# Interface substitutions in a minibinder against a LytTR family DNA-binding domain-containing protein

The target is a LytTR family transcriptional regulator DNA-binding domain-containing protein from a Chloroflexota bacterium.

Target sequence: MKLDKFVVKPEPGKGVFLDLREIYYIEAEGDDCLFRTARKRRYRHIEPLNEVEARLPSPPFFRIHRSYIVNLNRARELRARGERDSEIKLDPPVNKVLPVSRTAYTELRKLLGI

Starting binder sequence: QNPPRPFRDGPPSPEDTRRMYEYHAQLLDIRARAKATSDPAEKERLLDEADKVLDQYDDIKTAYPGQPNPRDPATGKPLYPADLIQDL

Computed backbone of the complex, before any changes:
């Protein structure tokens, strides 16, 4: 059976089950990550972003930047910025605008057929 | 400047760094008040306030992608503002 949740571990011996659909983006924080949902708190996880990336389904999770993984099912707008990092804007209520590296932007366009 | 900021290279400016410390101090205060109250309605209001302050902190942080949080001068460790509200 495939689990539709990610178990976030804020500290050894504690797990919080997050529905994959509730995750908007994941941000690197030192050797840990923070999971952003529509709820009032962020969820710390004791693994680095590279380890988390390997364990998430892709798609819809996509490494857009060295510091960010986004859930593409929560993306609202992708915008090119020419010589700078591009932007991806997330759905309400998060409404966050995140950087998309040049390399990630190229990969993302291929994935999306644009 | 309430709209999202353009992304900037390098560490946060001294002004943005001061703002990040100020928001972190606000989160510490909200945490203390949330732990002191037994009124569920007041706790809910304080959690709403904390979410807004954390969003303000995060808006500054994402303007400087890839940069670490400022360090807490008392501990030498990076600030972890999200940790202040996650167990409330």
């Amino acid at each position: 059976m495939k689990l539709d949740k990610f178990v976030v571990k804020p500290e050894p011996g504690k797990g919080v089950f997050l529905d994959l659909r509730e995750i908007y983006y994941i941000e690197a924080e030192g050797d840990d990550c923070l999971f952003r949902t529509a709820r009032k708190r962020r969820y710390r996880h004791i693994e680095p972003l590279n380890e988390v990336e390997a364990r998430l389904p892709s798609p819809p999770f996509f490494r857009i930047h060295r510091s960010y993984i986004v859930n593409l099912n929560r993306a609202r707008e992708l915008r090119a910025r020419g010589e700078r990092d591009s932007e991806i804007k997330l759905d309400p209520p998060v409404n966050k605008v995140l950087p998309v590296s040049r390399t990630a932007y190229t990969e993302l366009r291929k994935l999306l057929g644009i | 400047q309430n709209p999202p900021r353009p992304f900037r290279d390098g560490p946060p400016s001294p002004e943005d760094t001061r703002r990040m410390y100020e928001y972190h101090a606000q989160l510490l205060d909200i945490r203390a008040r949330a732990k002191a109250t037994s009124d569920p309605a007041e706790k809910e209001r304080l959690l709403d306030e904390a979410d807004k302050v954390l969003d303000q902190y995060d808006d500054i942080k994402t303007a400087y992608p890839g940069q670490p949080n400022p360090r807490d001068p008392a501990t030498g460790k990076p600030l972890y503002p999200a940790d202040l509200i996650q167990d409330l």

All structures and effects described here come from computational prediction and assessment of the binding interface, not from measurement.

## The N-terminal loop

Design 1 makes F7T in a binder loop, where Phe7 rests against target Glu87, Val97, Leu98 and Pro99. The predicted effect is unfavorable for binding. Thr7 finds no lasting partner, and binder Pro65 trades its packing on target Pro99 for a backbone hydrogen bond to Arg66. Threonine is probably too small and polar to cover this largely nonpolar patch.

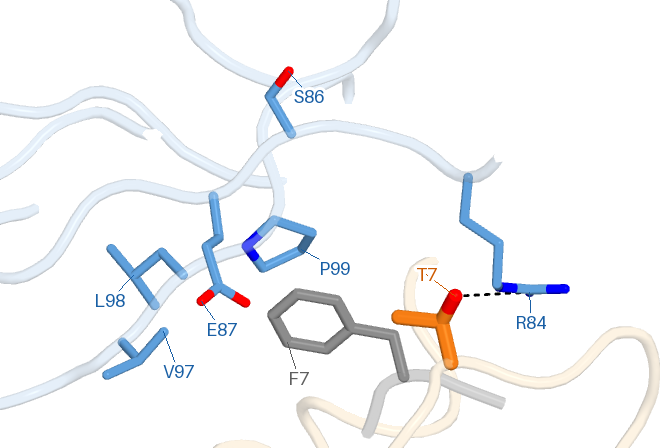
F7T beside target Glu87, Val97, Leu98 and Pro99, with the old side chain in gray, the new one in orange and target residues in blue. In every panel, a dashed line is a polar contact in that particular model; the text counts only contacts that most of the models share.

Design 2 combines F7L, at the same patch, with D48E, at a helix 2 aspartate that forms a salt bridge with target Lys40. The pair is expected to leave the binder holding the target far less tightly. The binder cannot be placed reliably, so no contacts explain the loss, and neither substitution can be singled out.

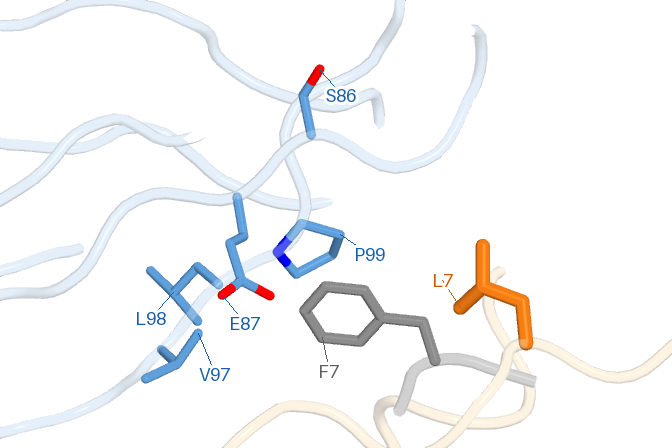
F7L with target Glu87, Val97, Leu98 and Pro99.

Design 3 examines F7V alone, again removing the ring that lies across target Glu87 and Val97 to Pro99. Predicted binding is greatly diminished. Val7 reaches only Pro99, which suggests that nonpolar character is not enough and that the patch needs the breadth of a ring. The starting design remains the parent sequence.

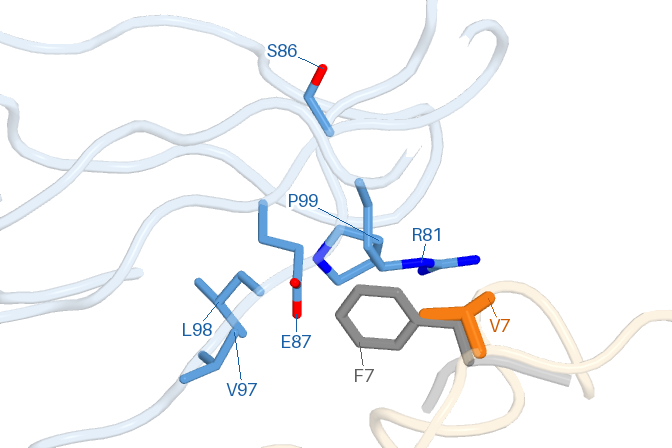
F7V with target Glu87, Val97, Leu98 and Pro99.

## Helix 2 and the C-terminal segment

Design 4 introduces L54I and T62D in binder helix 2, where Leu54 lies against target Arg42 and Thr62 against target Tyr68. The computed effect is strongly unfavorable for binding. No dependable arrangement of the complex emerges. Either the altered branching at position 54 or the added charge at position 62 could be responsible.

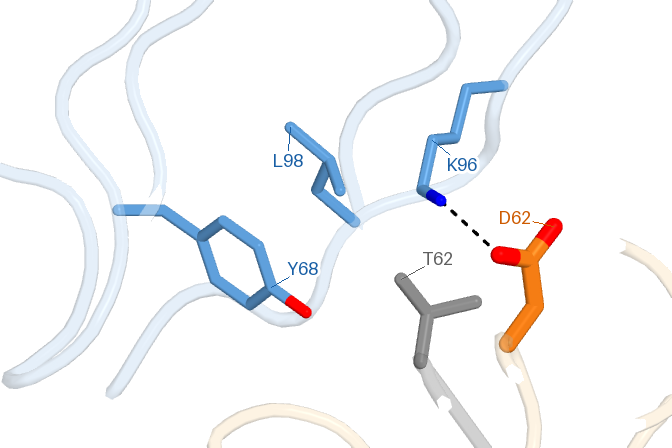
T62D with target Tyr68, Lys96 and Leu98.

Design 5 pairs D48E with L79S. Binder Asp48 forms a salt bridge with target Lys40, while the loop residue Leu79 only grazes target Glu29. The modelled binder holds the target less tightly. Ser79 stays marginal, Glu48 hardly meets Lys40, and binder Leu88 loses its backbone hydrogen bond to target Arg41. The longer acid may fit the salt bridge poorly, although its effect is not isolated.

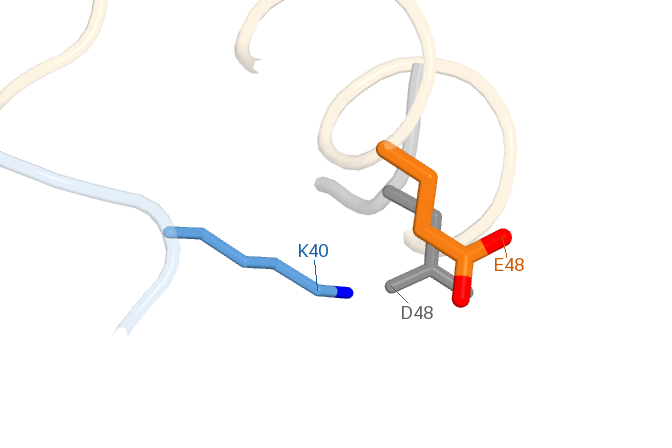
D48E with target Lys40.

Design 6 examines L54Y and Q86E, replacing the leucine against target Arg42 and a loop glutamine linked to target Arg41 by a backbone hydrogen bond. Predicted binding is diminished. Tyr54 still lies on Arg42, but Glu86 loses the hydrogen bond. Binder Asp58 gains a salt bridge to target Lys96, while those from binder Glu44 and Asp48 to Lys40, and from Asp51 to Arg42, disappear. Poorer pairing with this basic target loop may account for the decline.

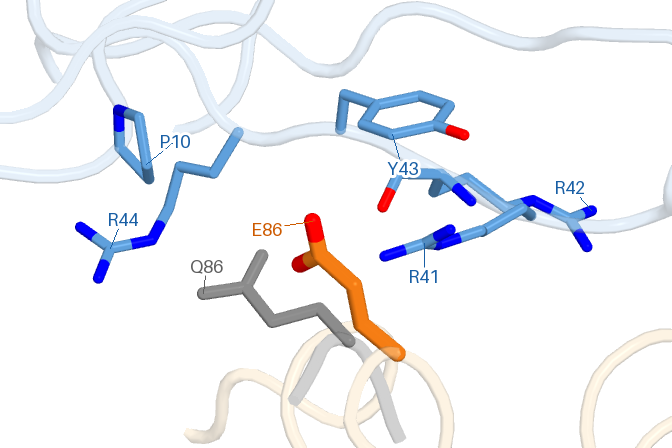
Q86E with target Arg41, Arg42 and Arg44.

Design 7 makes only L54S, shortening the binder side chain that supports target Arg42. The predicted effect is strongly unfavorable for binding. Ser54 scarcely reaches the arginine, and binder Lys61 no longer packs against target Glu27. Arginine has a long hydrocarbon stem, and leucine probably gives it a nonpolar surface that serine cannot supply.

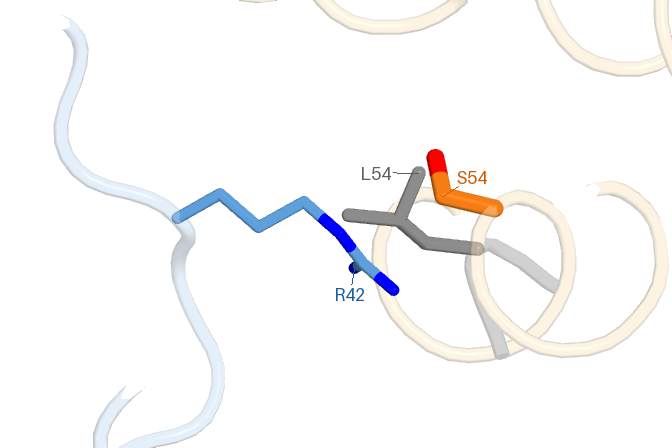
L54S with target Arg42.

Design 8 places A82S in binder helix 3, where Ala82 nestles against target Leu34 and Arg42. The substitution is expected to loosen binding. Ser82 keeps the contact with Arg42 but loses Leu34, plausibly because a hydroxyl is a poor neighbor for leucine.

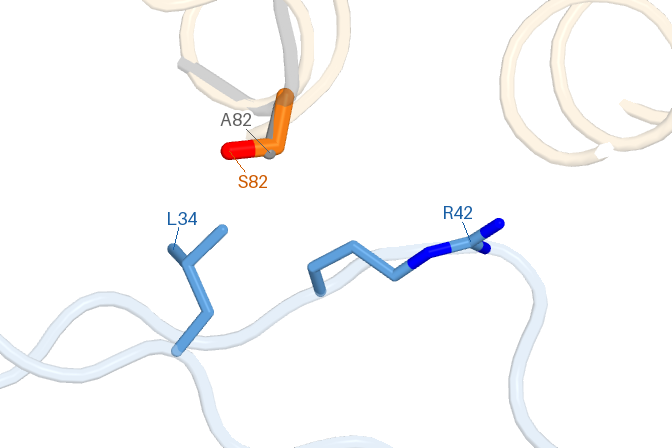
A82S with target Leu34 and Arg42.

Design 9 examines T62D by itself, replacing the binder threonine that touches target Tyr68. Computed binding is greatly diminished, and the binder's placement is again uncertain. This substitution is therefore sufficient for a large loss like that of design 4, leaving the effect of L54I unknown. A carboxylate may be costly to shield from water beside target Tyr68 and Leu98.

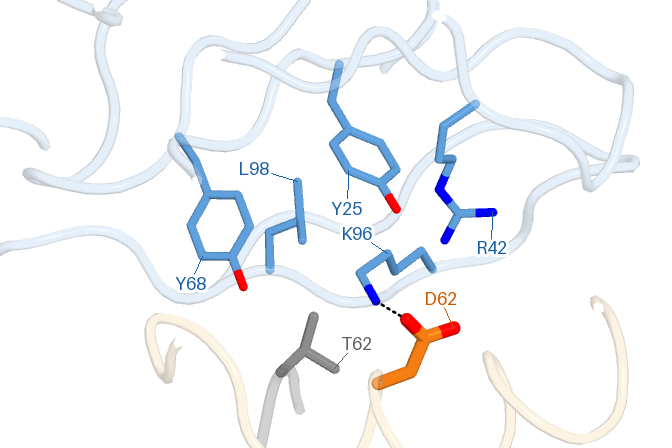
T62D with target Tyr25, Tyr68, Lys96 and Leu98.

Design 10 combines E44L and Q86Y. In the parent sequence, Glu44 of helix 2 pairs with target Lys40, and Gln86 has its backbone hydrogen bond to target Arg41. The predicted effect is unfavorable for binding. Leu44 makes no persistent contact, and Tyr86 lies against target Pro10. Binder Gly66 gains a backbone hydrogen bond to target Arg66 and binder Asp83 packs against target Arg44, but binder Lys61 loses its packing on target Glu27. The new contacts apparently do not repay those given up.

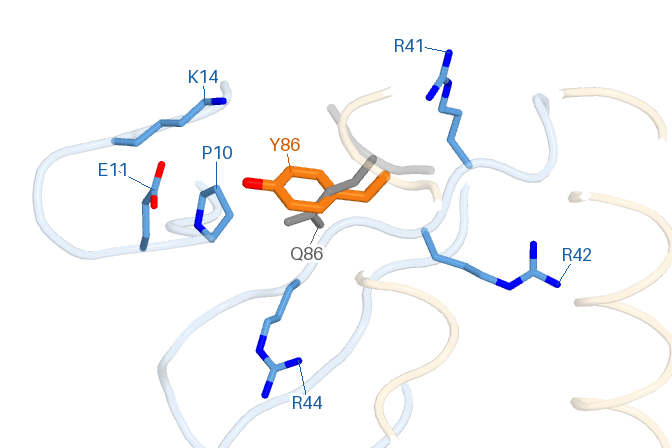
Q86Y with target Pro10, Arg41 and Arg44.

## The loop facing target Glu29 and Arg44

Design 11 makes Y80D in the still unchanged parent sequence, whose Tyr80 rests on target Glu29 and Arg44. The binder is predicted to hold the target less tightly. Asp80 forms a salt bridge with Arg44 but sits near the like charge of Glu29. Binder Asp83 loses its own bridge to Arg44, and binder Lys61 loses its packing and pairing with target Glu27. The new acid seems to displace an existing partner while adding repulsion.

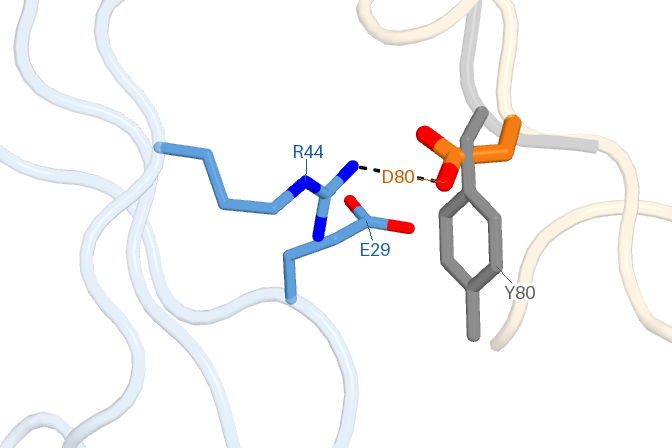
Y80D with target Glu29 and Arg44.

Design 12 replaces the same tyrosine, against target Glu29 and Arg44, through Y80R. The binder is predicted to hold the target more tightly. Arg80 forms a salt bridge with target Asp32 and still packs against Arg44 despite their like charges. Arginine probably suits the site because it keeps an extended packing surface while reaching an acidic partner. Y80R is carried into the parent sequence.

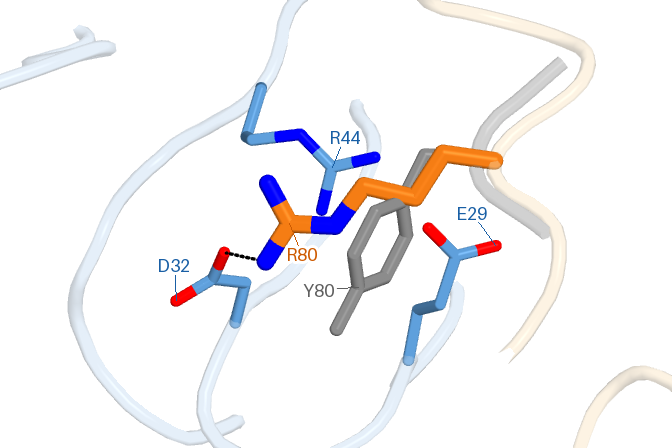
Y80R with target Glu29, Asp32 and Arg44.

## Helix 2 and the flanking segments

Design 13 examines E44N and D55Q. In the new parent sequence, Glu44 has no stable partner, whereas Asp55 in helix 2 forms salt bridges with target Arg36 and Arg42. Predicted binding is essentially unaffected. Asn44 is likewise unengaged, Gln55 only brushes the arginines, and binder Phe7 loses contact with target Val97. The contacts do not explain why these losses cost so little. Neither substitution is retained.

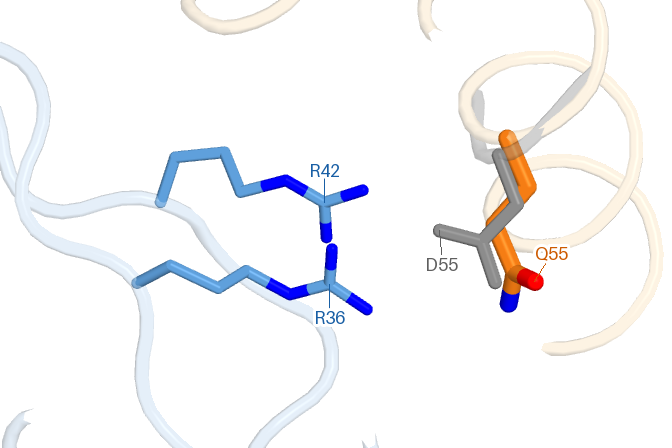
D55Q with target Arg36 and Arg42.

Design 14 combines R5Y and I85L. Binder Arg5, in the N-terminal loop, makes no consistent contact, and Ile85 in helix 3 only skims target Lys40 and Arg41. The computed effect is favorable for binding. Tyr5 packs against target Arg81 and Arg84 and hydrogen bonds to the backbone of Asp85, while Leu85 of the binder remains peripheral. Binder Pro3 and Pro4 gain backbone hydrogen bonds to Arg81, and Pro3 meets target Arg79, although binder Pro65 and Gly66 lose contacts with target His65 and Ser67. The pattern suggests that tyrosine anchors the N-terminus, but no design separates the substitutions. Both join the parent sequence.

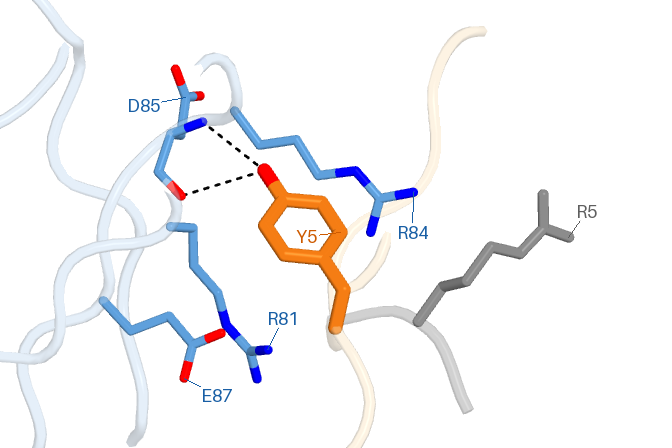
R5Y with target Arg81, Arg84 and Asp85.

Design 15 introduces L47I and T62I in helix 2. Binder Leu47 has no regular partner, while Thr62 touches target Tyr68 and Lys96 and hydrogen bonds to the latter. The pair is expected to tighten binding. Ile47 meets target Lys40, and Ile62 lies against target Lys96 and Leu98. Binder Asp55 moves a salt bridge from target Arg42 to Lys96 and replaces binder Asp58 in a backbone hydrogen bond to that lysine. Binder Lys61 gains a bridge to target Glu27, and binder Glu44 loses one to Lys40. Added nonpolar packing at either substituted site may underlie the gain, and both substitutions are carried forward.

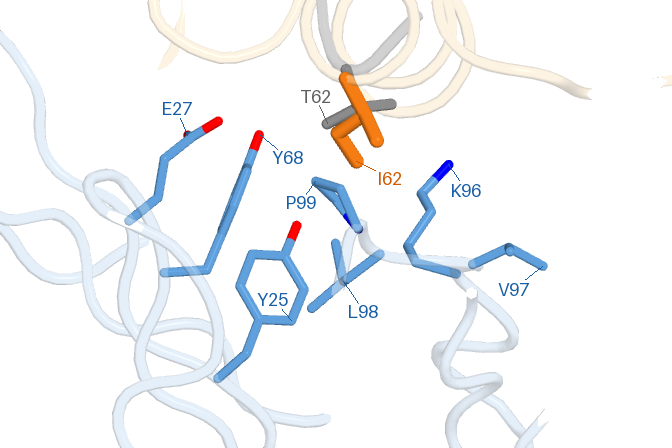
T62I with target Tyr68, Lys96 and Leu98.

Design 16 examines D55Q and R80D. Binder Asp55 now pairs with target Arg36 and Lys96, and binder Arg80 pairs with target Asp32 while resting on Arg44. Modelled binding is greatly diminished, and the complex is too uncertain for contacts to be read. Charge reversal near Asp32 is a plausible cause, since D55Q is tolerated in design 13, but Asp55 has changed partners and may also matter. The parent sequence is kept.

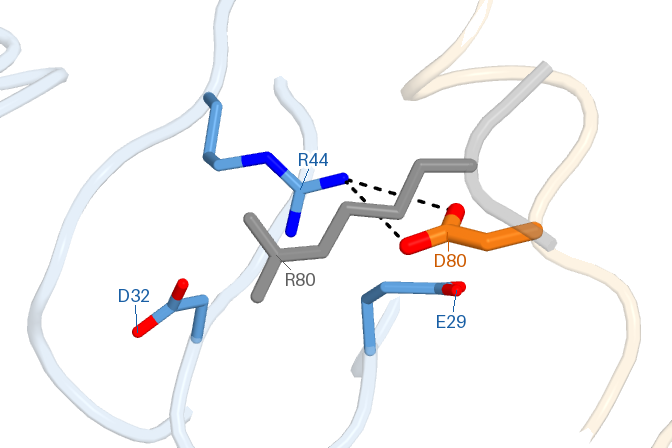
R80D with target Glu29, Asp32 and Arg44.

Design 17 combines D51L and I62V. Binder Asp51 lies against target Lys40 and pairs with Arg42, while binder Ile62 touches target Lys96 and Leu98. The predicted effect is unfavorable for binding. Leu51 packs against Lys40 and Arg41 but cannot form the salt bridge, and Val62 reaches only Leu98. Binder Leu85 and Leu88 gain backbone hydrogen bonds to target Arg41, apparently without offsetting the lost charge pair, the reduced packing, or both.

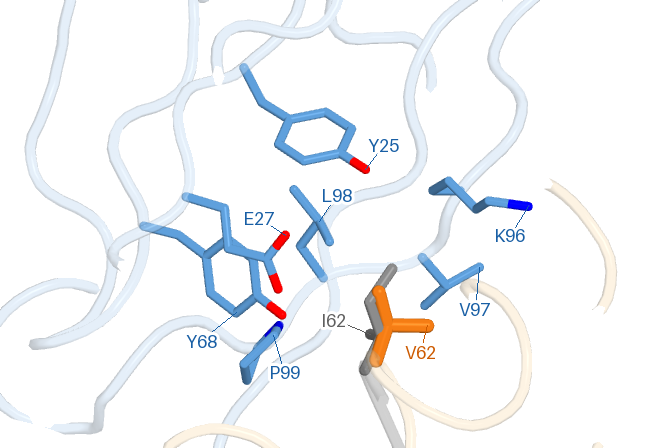
I62V with target Tyr68, Lys96 and Leu98.

Design 18 makes I62L alone in the same parent sequence, reshaping the side chain against target Lys96 and Leu98. The binder is expected to hold the target about as tightly as before. Leu62 keeps these contacts and also reaches target Tyr68, suggesting that nonpolar bulk matters more here than the position of the branch. Ile62 is retained.

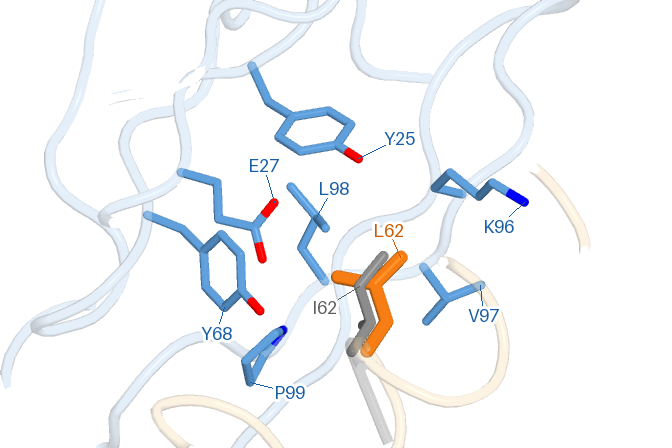
I62L with target Tyr68, Lys96 and Leu98.

Design 19 examines D51Y and K61Y in helix 2. Binder Asp51 touches target Lys40 and pairs with Arg42, and binder Lys61 forms salt bridges with target Glu27 and Glu29. Predicted binding is greatly diminished. Tyr51 rests on Arg42, while Tyr61 only grazes target Glu27 and Tyr68. The binder settles differently, and its Pro3 and Pro4 lose their hold around target Arg79 and Arg81. Replacing complementary charges with bulky rings probably disturbs the seating of the helix, though the share of each substitution is unknown.

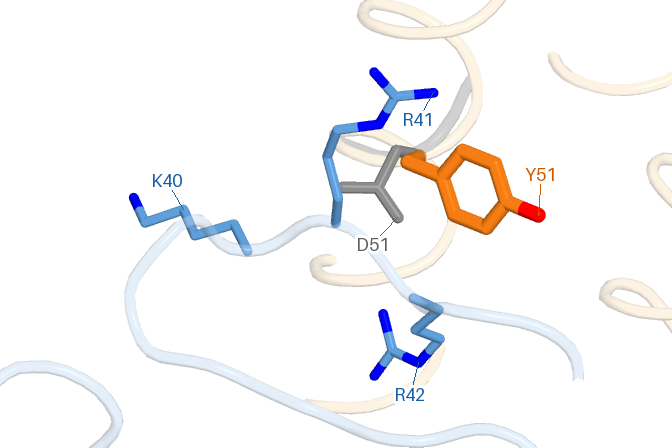
D51Y with target Lys40, Arg41 and Arg42, the parent binder being overlaid on the new pose.

## The interface as a whole

Design 15 is the best overall, carrying R5Y, L47I, T62I, Y80R and I85L. It is predicted to bind far better than the starting design, and its interface is modelled with confidence.

Final binder sequence: QNPPYPFRDGPPSPEDTRRMYEYHAQLLDIRARAKATSDPAEKERLIDEADKVLDQYDDIKIAYPGQPNPRDPATGKPLRPADLLQDL

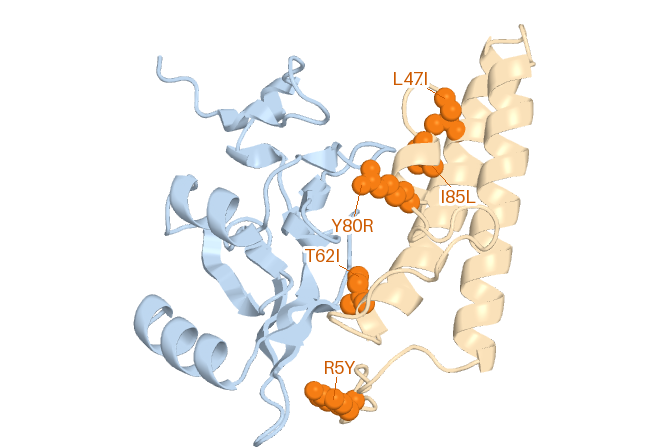
The final complex, with the target in pale blue, the binder in pale orange and side chains that differ from the start as orange spheres.

The predictions favor aromatic residues in the binder's N-terminal loop: Phe7 over target Glu87 and Val97 to Pro99, and probably Tyr5 against target Arg81 and Arg84. They favor nonpolar side chains at key helical positions, with Leu54 on target Arg42, Ala82 on target Leu34, and isoleucine or leucine at position 62 against target Lys96 and Leu98. The gains associated with binder Tyr5, Ile47 and Ile62 come from paired substitutions, so their individual contributions remain uncertain.

Around these contacts, the predictions favor complementary charge. Binder Arg80 reaches target Asp32 and is the most directly supported case. Binder Lys61 faces target Glu27 and Glu29, and binder Asp48 and Asp51 face target Lys40 and Arg42, while binder positions 44 and 55 accept neutral amides in at least one background. The changes to avoid are smaller side chains at binder position 7, serine at 54 or 82, aspartate at 62 or 80, and tyrosines at 51 and 61 together.